# A nanobody against the glutaredoxin-like domain (DUF836) of Moraxella cuniculi

Target sequence: MSTILSPSTRLILAQLNTNKHLLSHAHPDGTQIIAEILACFTTTHAAKTWYLLGTDGCHLCQIATQTVNQALSIITNPPTLATLDLSDSSDLLLVDMLGSSIPILIANNRLLCYPFGLMDITQIINP

Starting nanobody: QVQLVESGGGLVQPGRSLRLSCAASGYTDEILLMAWYRQAPGKQRELVASIFIGGNTNYADSVKGRFTISRDNGKNTVYLQMNSLKPEDTAVYYCNVGGERYWGQGTQVTVSS

Predicted starting complex, target first:
Amino acid sequence: MSTILSPSTRLILAQLNTNKHLLSHAHPDGTQIIAEILACFTTTHAAKTWYLLGTDGCHLCQIATQTVNQALSIITNPPTLATLDLSDSSDLLLVDMLGSSIPILIANNRLLCYPFGLMDITQIINP
Amino acid sequence: QVQLVESGGGLVQPGRSLRLSCAASGYTDEILLMAWYRQAPGKQRELVASIFIGGNTNYADSVKGRFTISRDNGKNTVYLQMNSLKPEDTAVYYCNVGGERYWGQGTQVTVSS
Repeated sequence: MSTILSPSTRLILAQLNTNKHLLSHAHPDGTQIIAEILACFTTTHAAKTWYLLGTDGCHLCQIATQTVNQALSIITNPPTLATLDLSDSSDLLLVDMLGSSIPILIANNRLLCYPFGLMDITQIINP
Repeated sequence: QVQLVESGGGLVQPGRSLRLSCAASGYTDEILLMAWYRQAPGKQRELVASIFIGGNTNYADSVKGRFTISRDNGKNTVYLQMNSLKPEDTAVYYCNVGGERYWGQGTQVTVSS
């Protein structure tokens, strides 16, 4: 019964179902929240990496990937976009809390819950 | 209107099996996550098992190896095969579609001698 997510992170993430934009802007705890989320997965630790959190068979995840790649194509020296499958999470609470919110873009200490477009991604590139 | 209808519960002896079904209706988009939860008297509702549209599954430690979740995407229906049932599995079982706030009536599973 190990849990990775701290009580404070769980409280914030529990609000995403009713406020999908909660973490689309700078949040005082954003760095900690994202670090705890990523700790639930095996990641590559590349220094400049964005993550798209989704799952296999997800049509909206394919659309979201295309949208993010489109936004990244205009950036000099862009981050790498990596995918994570929510079903691979080592913490079941994360699956429960985020399962209705994927695809989620994890980038620049933000969580963008779908739907999002080029304008939303541009905002996190150039806040 | 979204509706979730659970069925298949009952009273069984320890060591026996039950198969639960849940049909989801009223959805126009693909359902990425379907899950079974349970709530025993005096306890909080807990996640038992989940299955993603691509077939990947997650299980609570207490049911691993005994319960199997599956889904029929064409029918938006999720199943829970519960083998080797124990008295501790006694609860009302609910299905849900990944954080949906509406909960149906559930289906009672009672495991008792």

The site combined the target's Thr55–Cys58 loop, a largely hydrophobic helical patch around Leu86, Leu92 and Val95, and an edge formed by Asp96, Gly99 and Ser100. The starting binder laid Phe52 of CDR2 between loop and patch, while its framework Tyr37 hydrogen-bonded to target Asp96. Numbering is sequential along each chain, rather than by an antibody scheme.

All structures and outcomes here are computed predictions, plausible but unverified by measurement.

## 1. L33Y and G98D

By the model's reckoning, the L33Y/G98D variant bound far more weakly than the starting design. Binder Leu33 had rested on target Gly99, and binder Gly98 had made backbone hydrogen bonds with target Ser100. No reliable pose emerged, so crowding by tyrosine or repulsion from target Asp96 could only be guessed at.

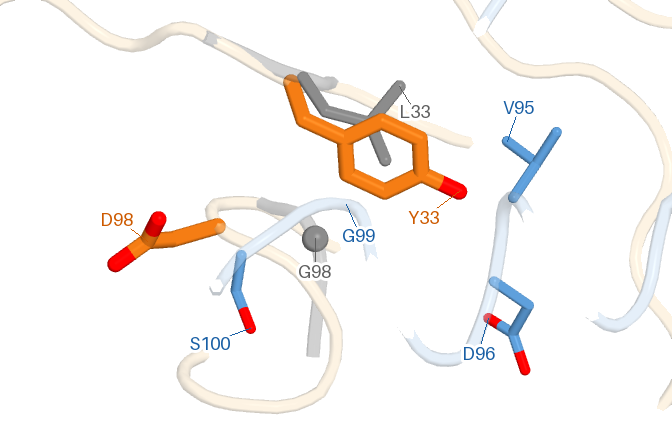
L33Y and G98D overlaid on the earlier pose near target Val95, Asp96, Gly99 and Ser100, with old side chains gray, new ones orange and target residues blue. Here and below, any dashes link polar atoms that lie close in one sampled model; the text goes by what most predictions agree on, which may be fewer bonds.

## 2. N58L and G98F

The N58L/G98F variant was predicted to perform better than the starting design. Binder position 58 traded a hydrogen bond to the target's Ser87 backbone for packing on Ser87 and Val95, retaining Leu92. Binder Phe98 replaced glycine's hydrogen bonds with packing across target Asp96, Gly99 and Ser100, and framework Leu47 also reached Asp96. Extra buried surface probably outweighed the lost bonds. Both changes were kept.

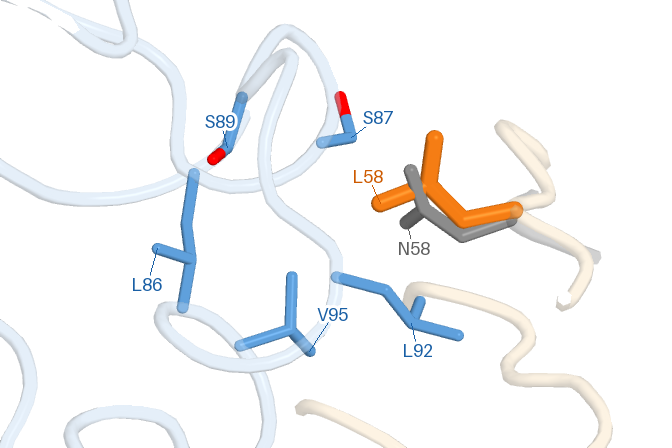
N58L beside target Ser87, Leu92 and Val95.

## 3. F98T and G99T

After F98T and G99T, predicted binding remained comparable. In CDR3, Thr98 only grazed target Gly99 and Ser100, where phenylalanine had packed, and Thr99 brushed target Ser100 as glycine had. The contacts did not explain why losing the ring cost so little. Neither change was kept.

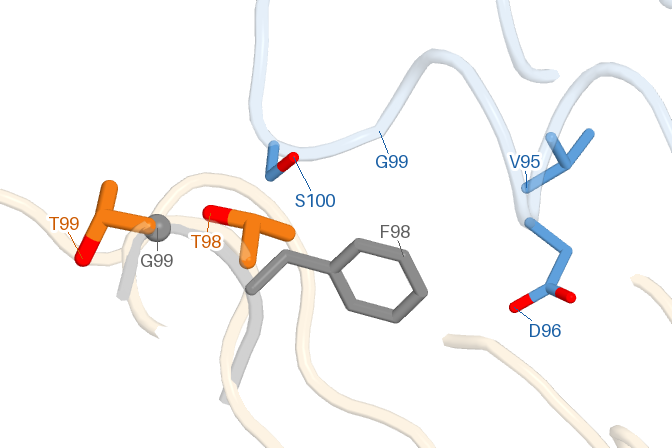
F98T and G99T near target Asp96, Gly99 and Ser100.

## 4. F52Y and G54N

The F52Y/G54N variant looked, in the model, like a far worse binder than the best design so far. Binder Phe52 had packed against target Thr55, Leu86, Ser87 and Val95, while binder Gly54 bonded backbone to backbone with target Asp56. The variant could not be placed reliably. Burying a hydroxyl or losing glycine's backbone freedom might each have been costly.

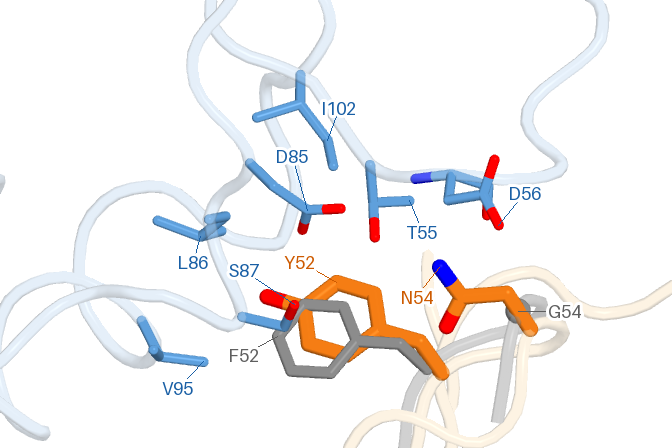
F52Y and G54N overlaid on the earlier pose near target Thr55, Asp56, Leu86 and Val95.

## 5. L33Y and F98A

The model judged L33Y/F98A a much weaker binder than variant 2. Binder Tyr33 kept target Gly99 and added Val95, but binder Ala98 held only target Ser100, and framework Leu47 lost target Asp96. Since threonine had been tolerated at 98, losing the ring seemed an incomplete explanation, and tyrosine may have fitted poorly despite its added contact.

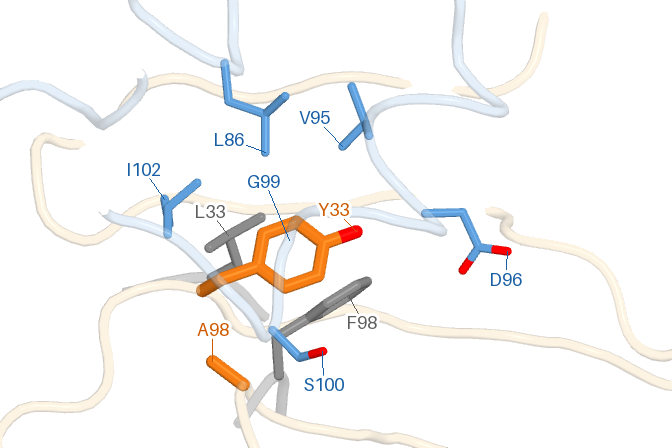
F98A and L33Y near target Val95, Asp96, Gly99 and Ser100.

## 6. F52Y and R101H

Against the target, F52Y/R101H was predicted to perform far worse than the best design so far. Binder Arg101 had leaned on target Asn17, outside the main site, whereas binder Phe52 sat centrally. There was no dependable pose to inspect, but a second decline with tyrosine cast suspicion on its hydroxyl.

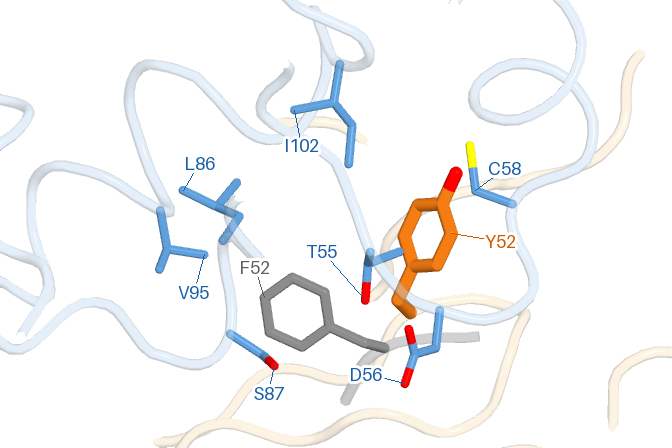
F52Y among target Thr55, Leu86, Ser87 and Val95.

## 7. F98R and G99L

Modelled binding deteriorated sharply after F98R and G99L. Binder Arg98 merely skimmed target Ser100, forming no salt bridge with Asp96. Binder Leu99 now packed on that aspartate, while framework Leu47 lost it. The pair may have seated CDR3 less favorably, and variant 2 remained the best design so far.

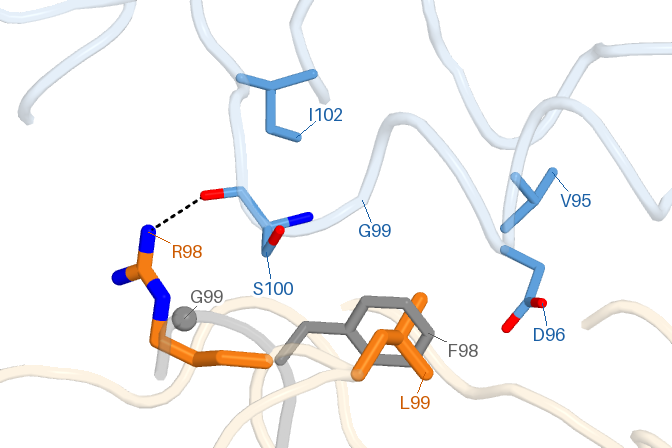
F98R and G99L near target Asp96, Gly99 and Ser100.

## 8. F52Y and Y59R

The F52Y/Y59R variant looked like a much poorer binder than variant 2 in the prediction. Binder Tyr59 had only brushed target Leu92, so it had less to lose than the well-packed binder Phe52. No convincing complex formed. Tyrosine at 52 had now fared badly with three different partners, which implicated it without isolating it.

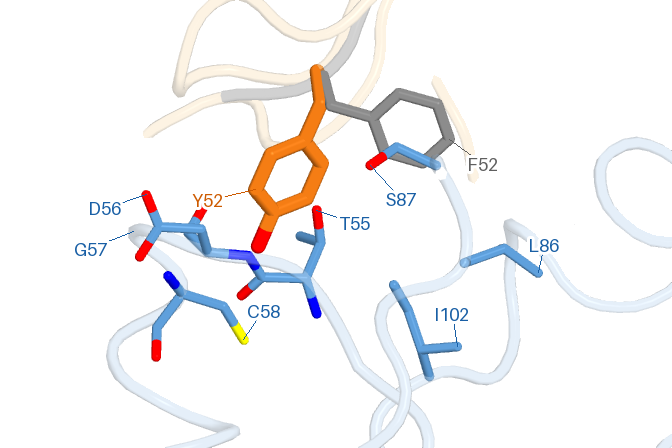
F52Y overlaid on the earlier pose near target Thr55, Leu86 and Ser87.

## 9. L33Y and S50D

By the model's estimate, L33Y/S50D bound far more weakly than the best design so far. Binder Leu33 had lain against target Gly99, and binder Ser50 just reached target Val95. The new pose was uncertain, but a bulky ring against backbone and a carboxylate beside valine were both plausible liabilities.

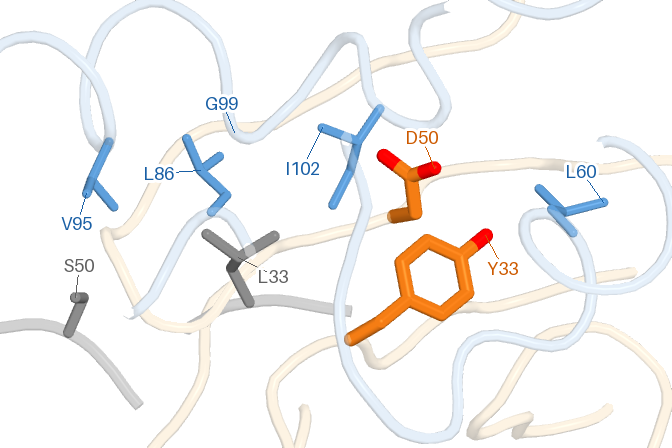
L33Y and S50D near target Leu86, Val95 and Gly99.

## 10. G54D and L58I

The G54D/L58I variant was computed to perform much worse than variant 2. It lacked a trustworthy pose. Aspartate might have disturbed binder Gly54's backbone bond to target Asp56 and brought like charges together. Isoleucine, branching nearer the backbone, might not have reproduced binder Leu58's fit on target Ser87, Leu92 and Val95.

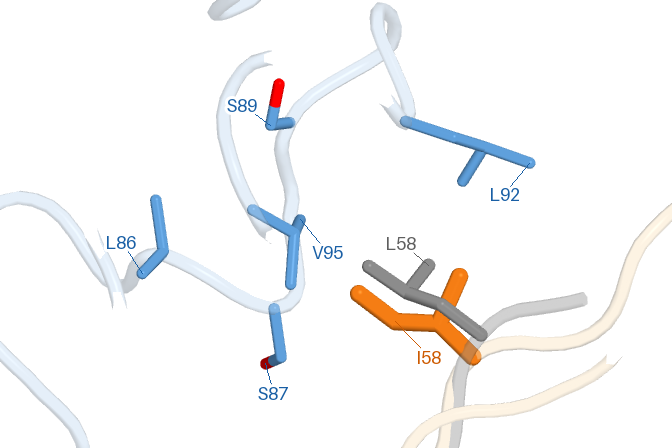
L58I beside target Ser87, Leu92 and Val95.

## 11. L32I and L33I

Predicted binding improved after L32I and L33I. In CDR1, Ile32 only lightly touched target Thr55, Cys58 and Ile102, where leucine had packed on the latter two. Binder Ile33 stayed on target Gly99, and binder Phe98 gained target Val95. The β-branched pair may have adjusted the loop's seating to the benefit of its neighbors. Both changes were carried forward.

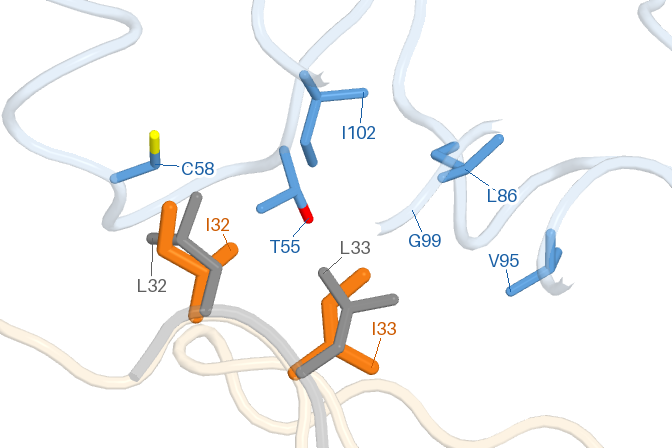
L32I and L33I near target Cys58, Val95, Gly99 and Ile102.

## 12. G99Y and R101S

In the model, G99Y/R101S looked like a better binder than variant 11. In that design, binder Gly99 had made a backbone hydrogen bond to target Ser100, and binder Arg101 had grazed target Asn17. Neither replacement touched the target consistently. Framework Leu47 gained target Val95 as binder Leu58 lost it, and binder Phe98 lost target Asp96. These contacts did not explain the gain, though CDR3 shape might have mattered. Both changes were kept.

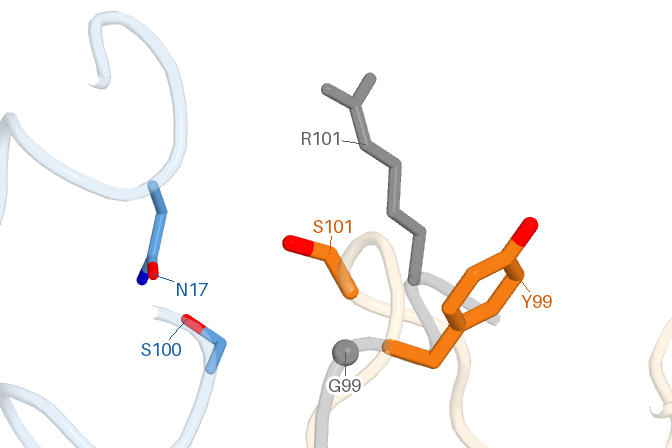
G99Y and R101S with target Asn17 and Ser100.

## 13. L58F and Y59L

The model reckoned L58F/Y59L a far weaker binder than variant 12. Binder Leu58 had fitted against target Ser87 and Leu92, with binder Tyr59 at the fringe of that leucine. The variant found no reliable placement. Phenylalanine may have been too large, or losing tyrosine may have unsettled CDR2.

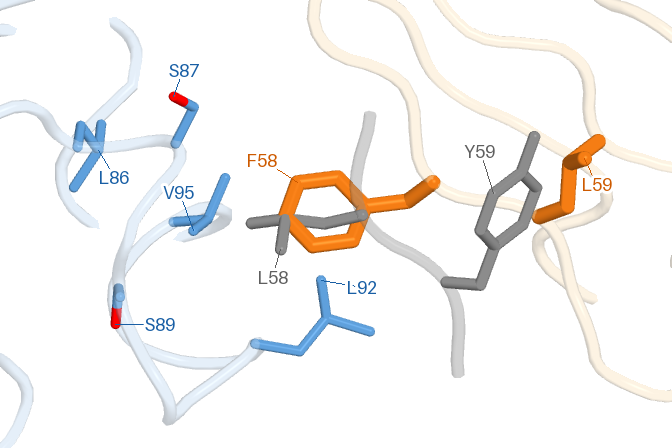
L58F and Y59L near target Ser87, Leu92 and Val95.

## 14. F52R and Y59R

The F52R/Y59R variant was predicted to perform far worse than the best design so far. Its pose was unresolved. Both binder positions exchanged a ring for a charge, probably at greater cost at 52, where phenylalanine had covered target Leu86 and Val95, than at the marginal position 59.

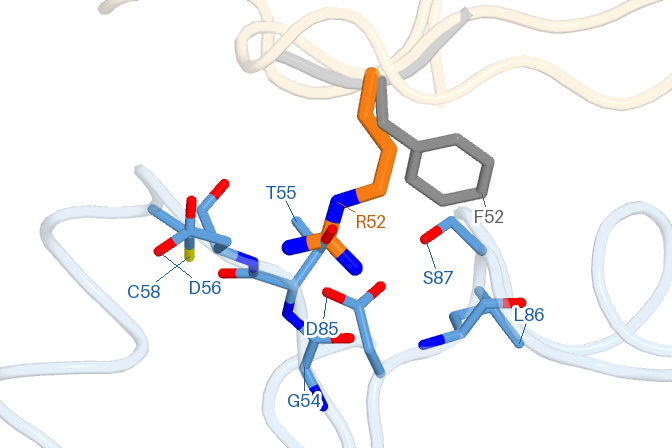
F52R overlaid on the earlier pose near target Thr55, Asp56, Asp85 and Leu86.

## 15. I33V and S50R

After I33V and S50R, computed binding fell steeply. Binder position 33 switched from target Gly99 to Val95. Binder Arg50 packed on target Val95 and hydrogen-bonded to the Leu92 backbone, residues serine had scarcely reached, and binder Ile32 gained target Ile102. However, framework Leu47 lost target Leu92 and Val95, and framework Tyr37 lost its packing on target Asp96. The new contacts apparently came at the framework's expense.

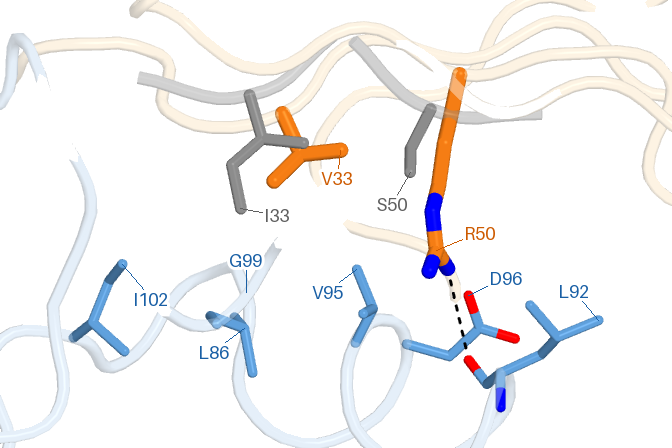
S50R and I33V near target Leu92, Val95, Asp96 and Gly99.

## 16. S50I and F52V

As modelled, S50I/F52V looked like a much worse binder than variant 12. No credible pose appeared. Valine was probably too short to span target Thr55 to Val95 as binder Phe52 had, and enlarging the lightly engaged binder Ser50 did not rescue it.

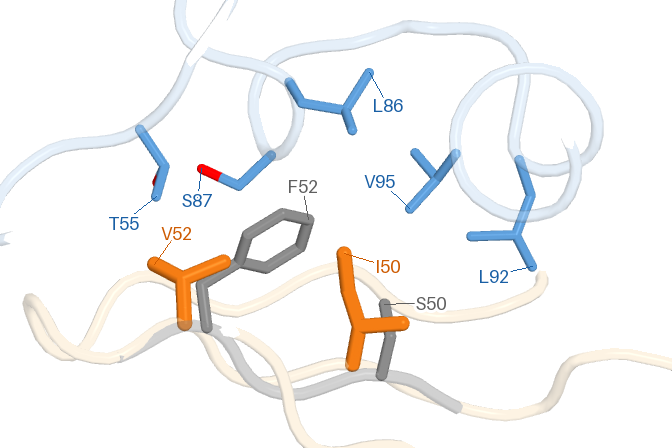
F52V and S50I near target Thr55, Leu86, Leu92 and Val95.

## 17. F52W and Y59I

By the model's reckoning, F52W/Y59I bound far more weakly than the best design so far. Binder Trp52 kept phenylalanine's target partners, but binder Ile59 lost the slight touch on target Leu92, and framework Tyr37 no longer packed on target Asp96. The larger ring may have shifted the binder even while contacting the same residues.

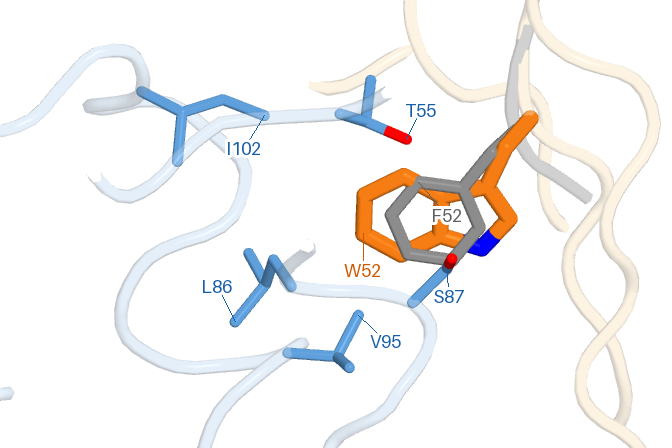
F52W among target Thr55, Leu86, Ser87 and Val95.

## The resulting design

Variant 12 was best overall and was predicted to bind far better than the start. It carried L32I, L33I, N58L, G98F, G99Y and R101S.

Final sequence: QVQLVESGGGLVQPGRSLRLSCAASGYTDEIIIMAWYRQAPGKQRELVASIFIGGNTLYADSVKGRFTISRDNGKNTVYLQMNSLKPEDTAVYYCNVFYESYWGQGTQVTVSS

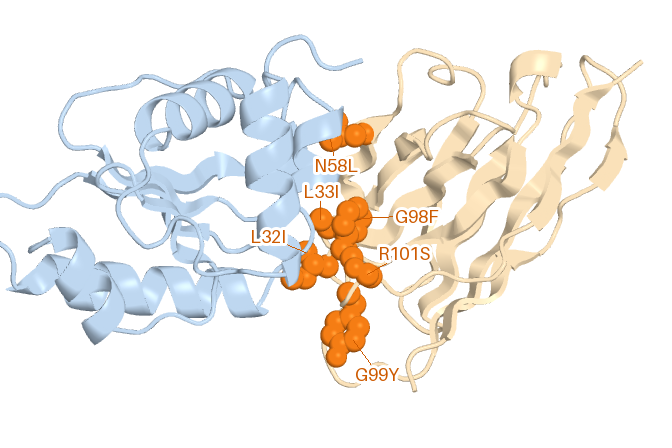
The final complex, with the target pale blue, the binder pale orange and side chains differing from the start as orange spheres.

## What this target wants

The predictions favored closely fitted hydrophobic side chains: binder Phe52 on target Thr55, Leu86, Ser87 and Val95, binder Leu58 on target Ser87 and Leu92, and framework Leu47 on target Leu92 and Val95. Binder Ile32 and Ile33 covered target Cys58 and Gly99. Binder Phe98 lay across target Val95, Gly99 and Ser100, although paired threonines at binder 98 and 99 had done comparably earlier. Binder Tyr99 and Ser101 were favored together without steady contact.

Hydrogen bonds surrounded this core in the confidently modelled final interface. They joined binder Glu30 to the target's His59 and Leu60 backbone, and binder Tyr37, Gly54 and Asn56 to target Asp96, Asp56 and Ser87, respectively.

Because changes came in pairs, individual preferences remained inferences. The predictions argued most consistently against replacing binder Phe52 or putting tyrosine at 33. More tentatively, they favored a small residue at 50, glycine at 54 and leucine at 58, and disfavored charge at 98 or any new contact that cost framework packing.